A histidine, with a tyrosine as its next neighbour, lies amid the largely helical surface studied here, which belongs to an SMI1/KNR4 family protein from Gemmata. A 77-residue minibinder was modelled against this target. All structures were computed, and the effect of each change was inferred from those predictions rather than measured.

Target sequence: MTEAEWLMCEDPLLLLKAVDDGTDKRKLRLFALACCQRIQFLLSGEDTKGCRAALVAWENEVEGPDGESRFRAALGDVVSDAIGTGASIRNPGEAGLYALHYSAGAFETACRGQWANCADFACDAVAYDALWRSGNPGLERIAALWEPRGWPGDMNQRRDETAVRALPEFVSALRTEQTNQVSLIRDIFGNPFRPVIFSPSWRTSDAIALASQMYESRDFNAMPILADALQDAGCDNADILNHCRDTSLTHVRGCWVVDLVLDKT

Starting binder: MDLEEFLEELFEEMEEEFEENKDITLEELKELADEFRKKFVEAAESGDWSKYETKDMERKFYHFKGFLREEFLERNK

Backbone model:
């Protein structure tokens, strides 16, 4: 991938492929955690209690040297959710259940280090929920025309999602969540084609305190104030200052500027 | 071989191995699923399938794992 392709890309999976070189998985785990956090609003019921427990466990333990094993430790609980939600689905018109099942899928694939699948399943979960909440009568029509086909035990009889995935509320929500994931990737990884030299002199006590507070609280509203602190310290790097000041961006743990201030890698 | 035909053959093979091993453990079932996922990944990397076809396969693989896990639990209740 070239820089021009990177800057114009709207596909989170192509961006992930460009940044996943297999050597540093901390930022990839933070991306997967962010994807899972974005779907936590789906996880209120008993059917997804394993996913909720995984989020709680991951909030404080994903970044250490044991981060991979801590992600994997949630696998049993998450697989239990995947089994339960999957067993409840009878036909493709049950979009609400599909949303829960794909939520469990996003968590399972995160546990397994399958970052692209985690992103995809998280998008599917959001899209199915949005479709379900829309009340689109096409869901009832698809369900009413649903017939078992193929050989006995053919699991695809209940999982042919083609007609449901073509409904406009699904397509729109999927695209919106893909855009959200692109924003997460850009916040965490920055632009890999524009390396930034971060001067140690910019790590003032004020900059470190602001970055640490945002990191610990997960509230990044002070990013423009961090830009002011960095500029006062002598930072003239436009990429850093613009990133912090761009009000259209969402920032998360793993933000490339915050990581530079805190000397994380 | 098109993607749908490949998937049908792959899933039939997995189901046959599951049925032949009546004493399969949960860990062995996990290893079976991982082995067959590797076959899919290798085929996708060497084949002419689009990224959208590959995404569809990952969803179908997820559902198929669910099916085998449900059958495993039914055997052992």
């Amino acid at each position: 991938m070239t820089e021009a392709e990177w800057l114009m890309c709207e596909d989170p999976l192509l961006l992930l492929k460009a940044v996943d070189d297999g050597t540093d998985k901390r930022k990839l785990r933070l991306f997967a955690l962010a994807c899972c956090q974005r779907i936590q609003f789906l996880l209120s019921g008993e059917d997804t209690k394993g996913c909720r427990a995984a989020l709680v466990a991951w909030e404080n333990e994903v970044e250490g040297p044991d981060g991979e094993s801590r992600f994997r430790a949630a696998l049993g609980d998450v697989v239990s959710d995947a089994i339960g939600t999957g067993a409840s689905i009878r036909n493709p018109g049950e979009a609400g259940l599909y949303a829960l099942h794909y939520s469990a899928g996003a968590f399972e694939t995160a546990c397994r280090g399958q970052w692209a699948n985690c992103a995809d399943f998280a998008c599917d979960a959001v899209a199915y929920d949005a479709l379900w909440r829309s009340g689109n009568p096409g869901l009832e029509r698809i369900a009413a025309l649903w017939e078992p086909r193929g050989w006995p035990g053919d699991m695809n009889q209940r999982r042919d999602e083609t007609a449901v995935r073509a409904l406009p509320e699904f397509v729109s929500a999927l695209r919106t969540e893909q855009t959200n994931q692109v924003s997460l990737i850009r916040d965490i990884f920055g632009n890999p084609f524009r390396p930034v030299i971060f001067s140690p002199s910019w790590r003032t006590s004020d900059a470190i305190a602001l970055a640490s507070q945002m990191y610990e609280s997960r509230d990044f509203n002070a990013m423009p104030i961090l830009a002011d602190a960095l500029q006062d310290a002598g930072c003239d790097n436009a990429d850093i200052l613009n990133h912090c000041r761009d009000t259209s961006l969402t920032h998360v743990r793993g933000c490339w500027v915050v990581d530079l201030v805190l000397d994380k890698t | 071989m098109d993607l749908e035909e490949f998937l049908e053959e792959l899933f039939e093979e997995m189901e046959e191995e599951f049925e032949e091993n009546k004493d399969i453990t949960l860990e062995e079932l996990k290893e079976l699923a991982d082995e067959f996922r590797k076959k899919f990944v290798e085929a996708a990397e060497s084949g002419d399938w689009s990224k959208y076809e590959t995404k569809d396969m990952e969803r179908k693989f997820y559902h198929f794992k669910g099916f085998l896990r449900e059958e495993f639990l039914e055997r052992n209740k």

At the outset the binder engaged through its third helix. Its Tyr62 lay among the target's Ala82, His101, Tyr102, Gly105 and Phe121, and its His63 hydrogen-bonded to the target's Tyr102, Arg159 and Glu161. Each round altered the incumbent, the best design up to that point.

In round 1, L26F/G66A/F67D was predicted to be favorable for binding, and it became the incumbent. On the third helix, Phe67 had rested against the target's Met155. Asp67 kept that contact, reached Trp151 and formed salt bridges with Arg158 and Arg159. A carboxylate suits such a pair of positive charges, making this the likeliest source of the gain, although the changes were not tested separately. Ala66 only grazed the target's Ala82 and His101, and position 26, on the second helix, made no lasting contact before or after.

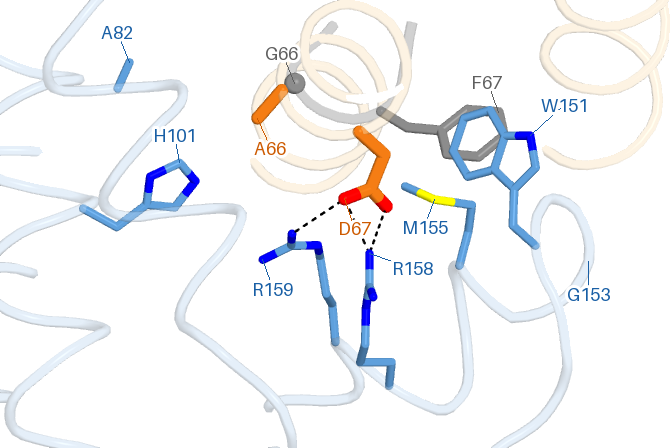
F67D and G66A are shown near the target's His101, Met155, Arg158 and Arg159, with old side chains gray, new ones orange and target residues blue. Only one of the repeated predictions is pictured each time, with dashes for its possible hydrogen bonds; the description keeps to bonds found in a majority of the models.

As for E4T/Y62W/L68K in round 2, the binder ended up with far weaker predicted binding and could not be placed reliably. Tyr62 had combined close packing with hydrogen bonds to the target backbone at His101 and Gly105. Tryptophan is bulkier and lacks the hydroxyl, so it may have fitted poorly. However, the binder's Leu68 also gave up a nonpolar contact with the target's Trp151, leaving the cause uncertain. Glu4, on the first helix, had scarcely reached the target.

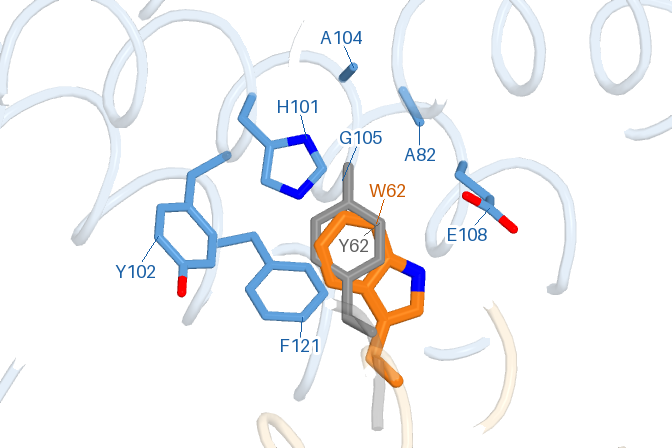
Y62W is shown among the target's Ala82, His101, Tyr102, Gly105 and Phe121.

Round 3 placed E4S/R59Y/D67I in the binder, which greatly weakened predicted binding and left no dependable model of the complex. Arg59, on the third helix, had packed against the target's Tyr102, Phe121 and Arg165 while pairing with Asp120 and Asp124. Neither tyrosine at 59 nor isoleucine at 67 could supply the former salt bridges, and either loss might have been costly.

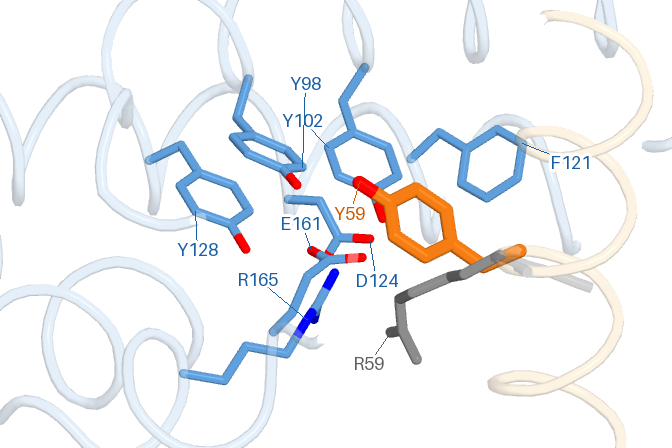
R59Y is laid onto the incumbent's pose beside the target's Tyr102, Phe121, Asp124 and Arg165.

In round 4, K51D/T54I was computed to be favorable for binding and was kept. Early in the third helix, Lys51 had by then only brushed the target's Leu14, whereas Asp51 formed a salt bridge with Lys17. The charge reversal plausibly helped, though the binder's Arg59 lost its bridge to the target's Asp124. Neither Thr54 nor Ile54 held a target contact, so that position's share was unknown.

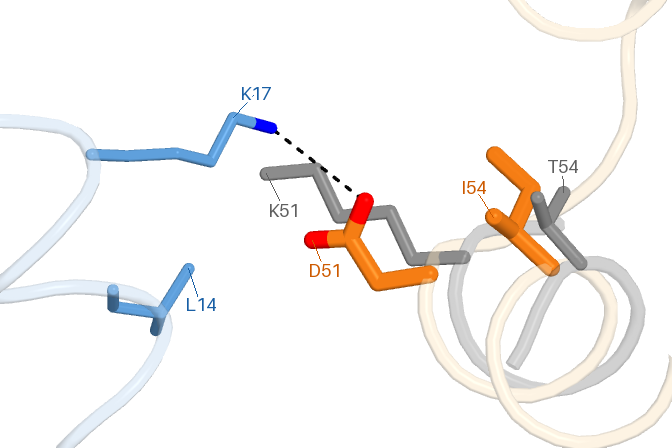
K51D and T54I are shown with the target's Leu14 and Lys17.

With K55L in round 5, the binder ended up binding worse in the prediction. Lys55, on the third helix, had lain against the target's Leu13, and leucine added Ala116 and Asn117 to that contact. Elsewhere, the binder's Glu58 lost its hydrogen bond to the target's Asn117, and the binder's Arg69 lost its hold on Val79 and Glu108. Extra local packing apparently did not repay these shifts, and lysine may also have better suited the nearby target residue Asp120.

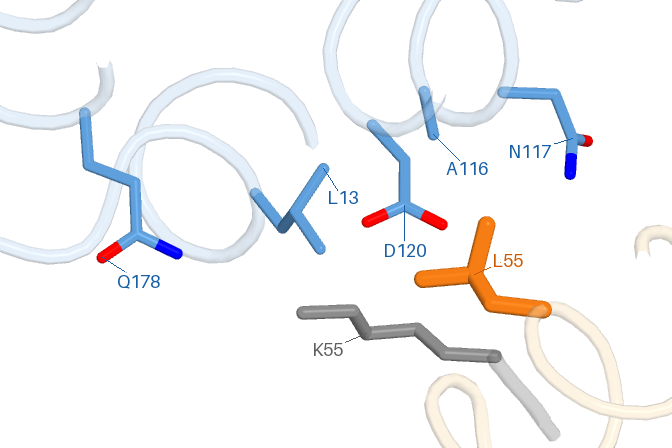
K55L is shown beside the target's Leu13, Ala116, Asn117 and Asp120.

Round 6 brought K30L/K65A/E70Y into the binder, strengthening predicted binding and giving a new incumbent. Lys30, on the second helix, had made no stable contact, but Leu30 met the target's Val79. On the third helix, Glu70 had touched Ala87, and Tyr70 covered Ile83 as well, which the binder's Phe26 now also reached. These greasy side chains were a natural match for a nonpolar patch. Ala65 gave up the lysine's salt bridge to the target's Glu108, but also escaped the like charge of Arg112. The credit belonged to the set as a whole.

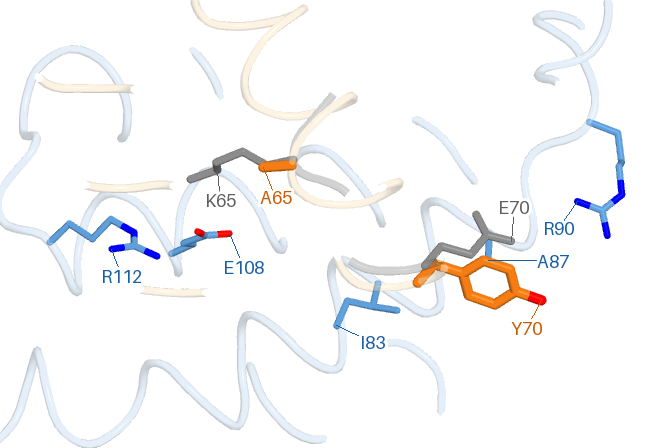
E70Y and K65A are shown with the target's Ile83, Ala87, Glu108 and Arg112.

In round 7, E58S/Y62L/H63N was predicted to be highly unfavorable for binding, and no convincing pose emerged. Three third-helix anchors changed together. Glu58 had hydrogen-bonded to the target's Asn117, Tyr62 to His101 and Gly105, and His63 to His101, Tyr102 and Glu161. All the replacements were smaller, and a leucine side chain cannot hydrogen-bond, so the centre of the interface was probably left underfilled.

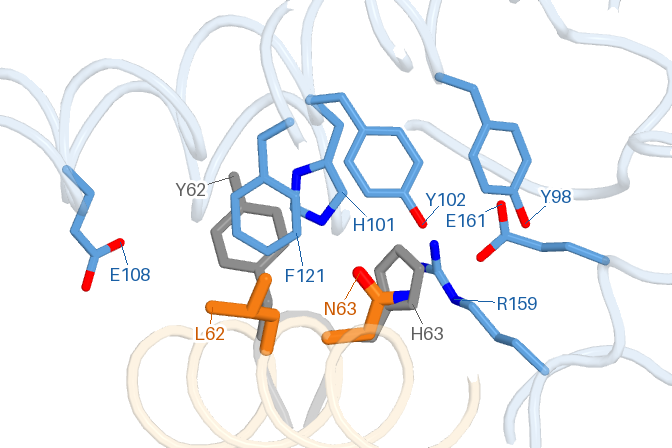
Y62L and H63N are laid onto the incumbent's pose near the target's His101, Tyr102, Phe121 and Glu161.

As for R69Y in round 8, the binder ended up with much poorer predicted binding and no trustworthy placement. Here a single change was responsible. Arg69, on the third helix, had laid its side chain across the target's Val79 and Ile83 and paired its charge with Glu108, despite the nearness of Arg112. Tyrosine offers nonpolar surface but neither the charge nor the flexibility, which suggested that packing alone was insufficient here.

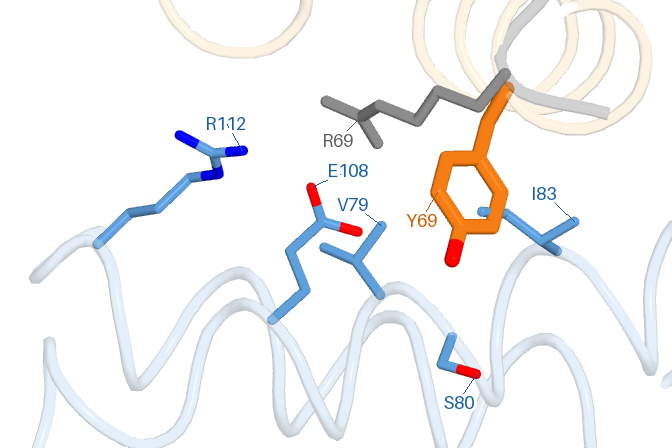
R69Y is laid onto the incumbent's pose beside the target's Val79, Ile83, Glu108 and Arg112.

Round 9 put E8I/K60Y/L68G into the binder, sharply weakening predicted binding and leaving the pose uncertain. Contacts did not explain this: Glu8 and Leu68 had no persistent ones in the incumbent, and Lys60 barely met the target's Arg159. Glycine at 68 may have destabilized the third helix, or tyrosine at 60 may have crowded the interface.

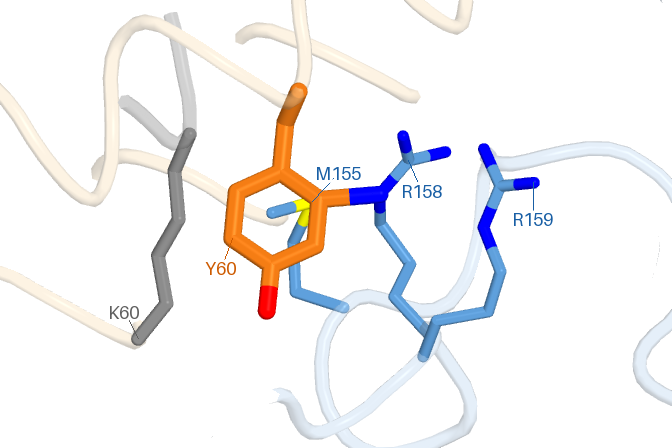
K60Y is shown near the target's Met155, Arg158 and Arg159.

In round 10, V41D was predicted to be favorable for binding and was carried forward. Neither valine nor aspartate at this second-helix position held any target contact, so the effect was presumably indirect. The binder's Arg37 took over from Glu58 in hydrogen-bonding to the target's Asn117. The target's Asp120 gained packing from the binder's Lys55, but also came near the like charge of Glu58. These shifts did not clearly account for the gain.

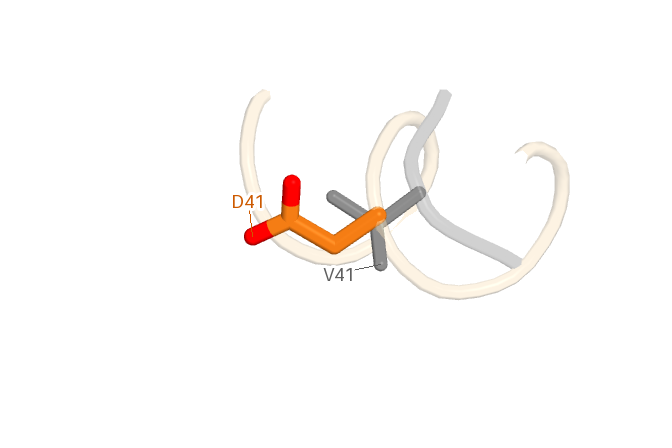
V41D is shown with no target residue close enough to draw.

With D34N/R37V/D51E in round 11, the binder ended up far worse in predicted binding, without a credible pose. On the second helix, Asp34 had bridged the target's Arg72 and Arg112, and Arg37 had hydrogen-bonded to Gln114 and Asn117. Asparagine removed the charge, and valine the reach and hydrogen-bond donors. These seemed likelier causes than the conservative change at Asp51, which by now only skimmed the target's Leu14.

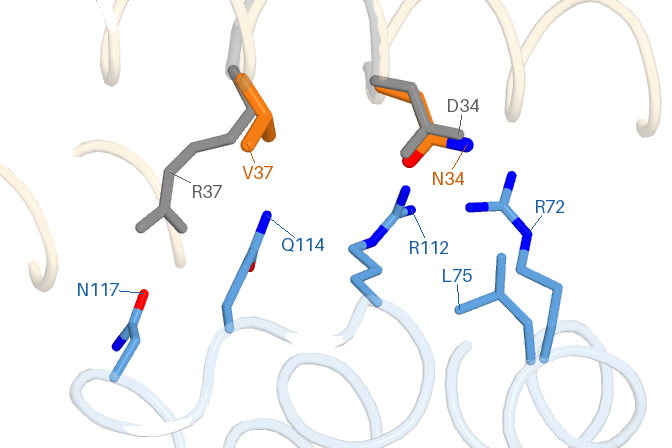
R37V and D34N are laid onto the incumbent's pose near the target's Arg72, Arg112, Gln114 and Asn117.

Round 12 introduced R37N/Y62L/R69Y, which severely weakened predicted binding and again gave no reliable complex. Asparagine at 37 was probably too short to reach the target's Gln114 and Asn117 as arginine had, and leucine at 62 lacked the ring and hydroxyl that had engaged His101. Because R69Y had been so damaging by itself, little could be concluded about its companions.

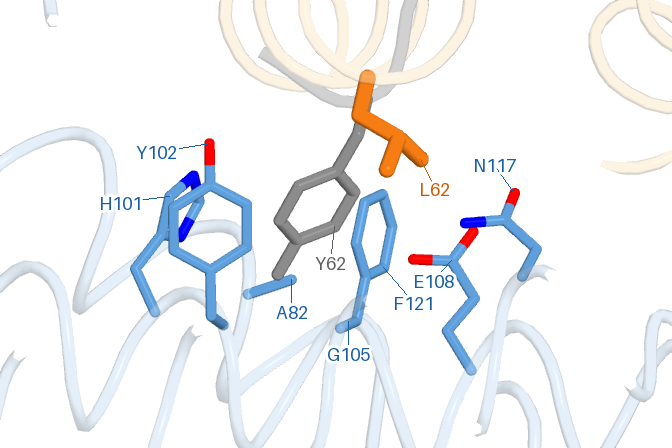
Y62L is laid onto the incumbent's pose among the target's Ala82, His101, Tyr102, Gly105 and Phe121.

In round 13, Y62L/R69Y was computed to be strongly unfavorable for binding, and the binder found no secure position. Retaining Arg37 thus did not make up for replacing both the tyrosine beside the target's His101 and the arginine paired with Glu108. The separate cost of Y62L remained unknown.

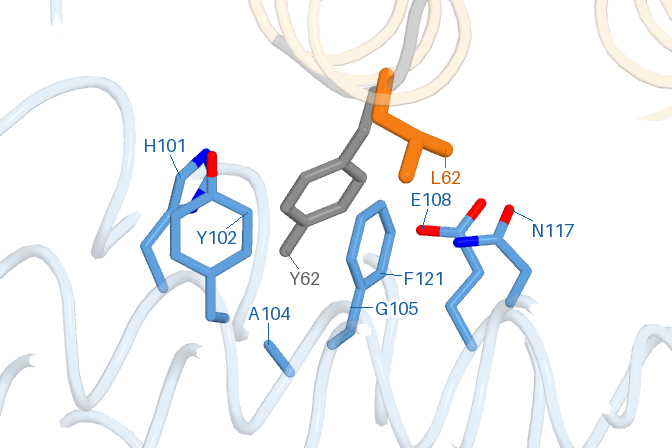
Y62L is laid onto the incumbent's pose beside the target's His101, Tyr102, Glu108 and Phe121.

As for K55L/H63N in round 14, the binder ended up with weaker predicted binding. Leu55 again spread onto the target's Ala116 and Asn117. Asn63 preserved the histidine's hydrogen bonds to the target's His101 and Tyr102, but lost the bond to Glu161 and the packing against Tyr102. K55L had already been detrimental alone, so the decline could not be assigned to H63N. The surviving pose did suggest that H63N was not the sole cause of the collapse in round 7.

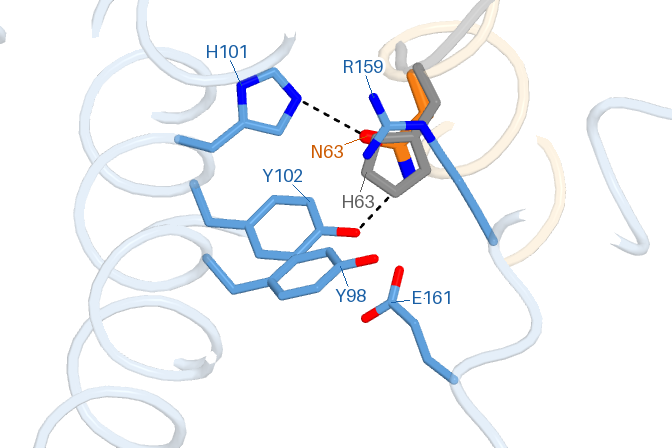
H63N is shown with the target's His101, Tyr102, Arg159 and Glu161.

The best design overall was that of round 10, carrying L26F/K30L/V41D/K51D/T54I/K65A/G66A/F67D/E70Y. Its interface was modelled with confidence, and its predicted binding was far better than that of the starting binder.

Final binder: MDLEEFLEELFEEMEEEFEENKDITFEELLELADEFRKKFDEAAESGDWSDYEIKDMERKFYHFAADLRYEFLERNK

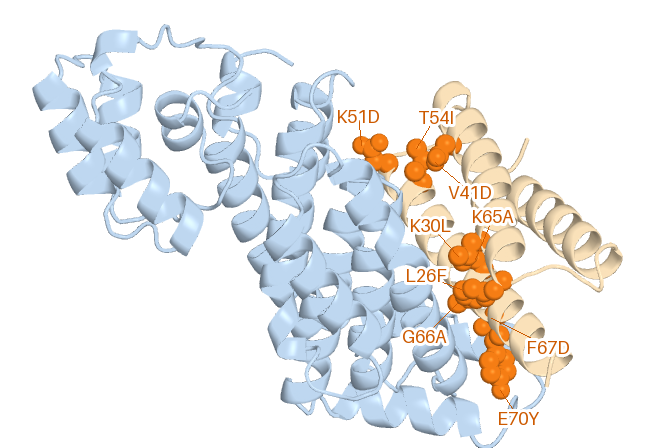
The final complex is shown with the target pale blue, the binder pale orange and side chains differing from the start as orange spheres.

Against this target, the predictions favored a binder centred on Tyr62 and His63, whose rings could both pack and hydrogen-bond around the target's His101 and Tyr102. The clearest single preference was for arginine at binder position 69, spanning the target's Val79 and Ile83 and pairing with Glu108. The binder's Phe26, Leu30, Tyr70 and Leu73 supplied nonpolar cover for the target patch running from Leu75 to Ala87. Around this core, the favored design set carboxylates against pairs of target arginines, with Asp67 facing Arg158 and Arg159 and Asp34 facing Arg72 and Arg112. It also kept long basic side chains at binder positions 37, 55 and 59, and had aspartate at 41 for reasons that stayed unclear.

The predictions argued most directly against tyrosine at 69 and leucine at 55. On the weaker evidence of combined changes, they also discouraged resizing Tyr62, removing the charges at 34, 37, 59 or 67, and putting glycine at 68 in the main binding helix.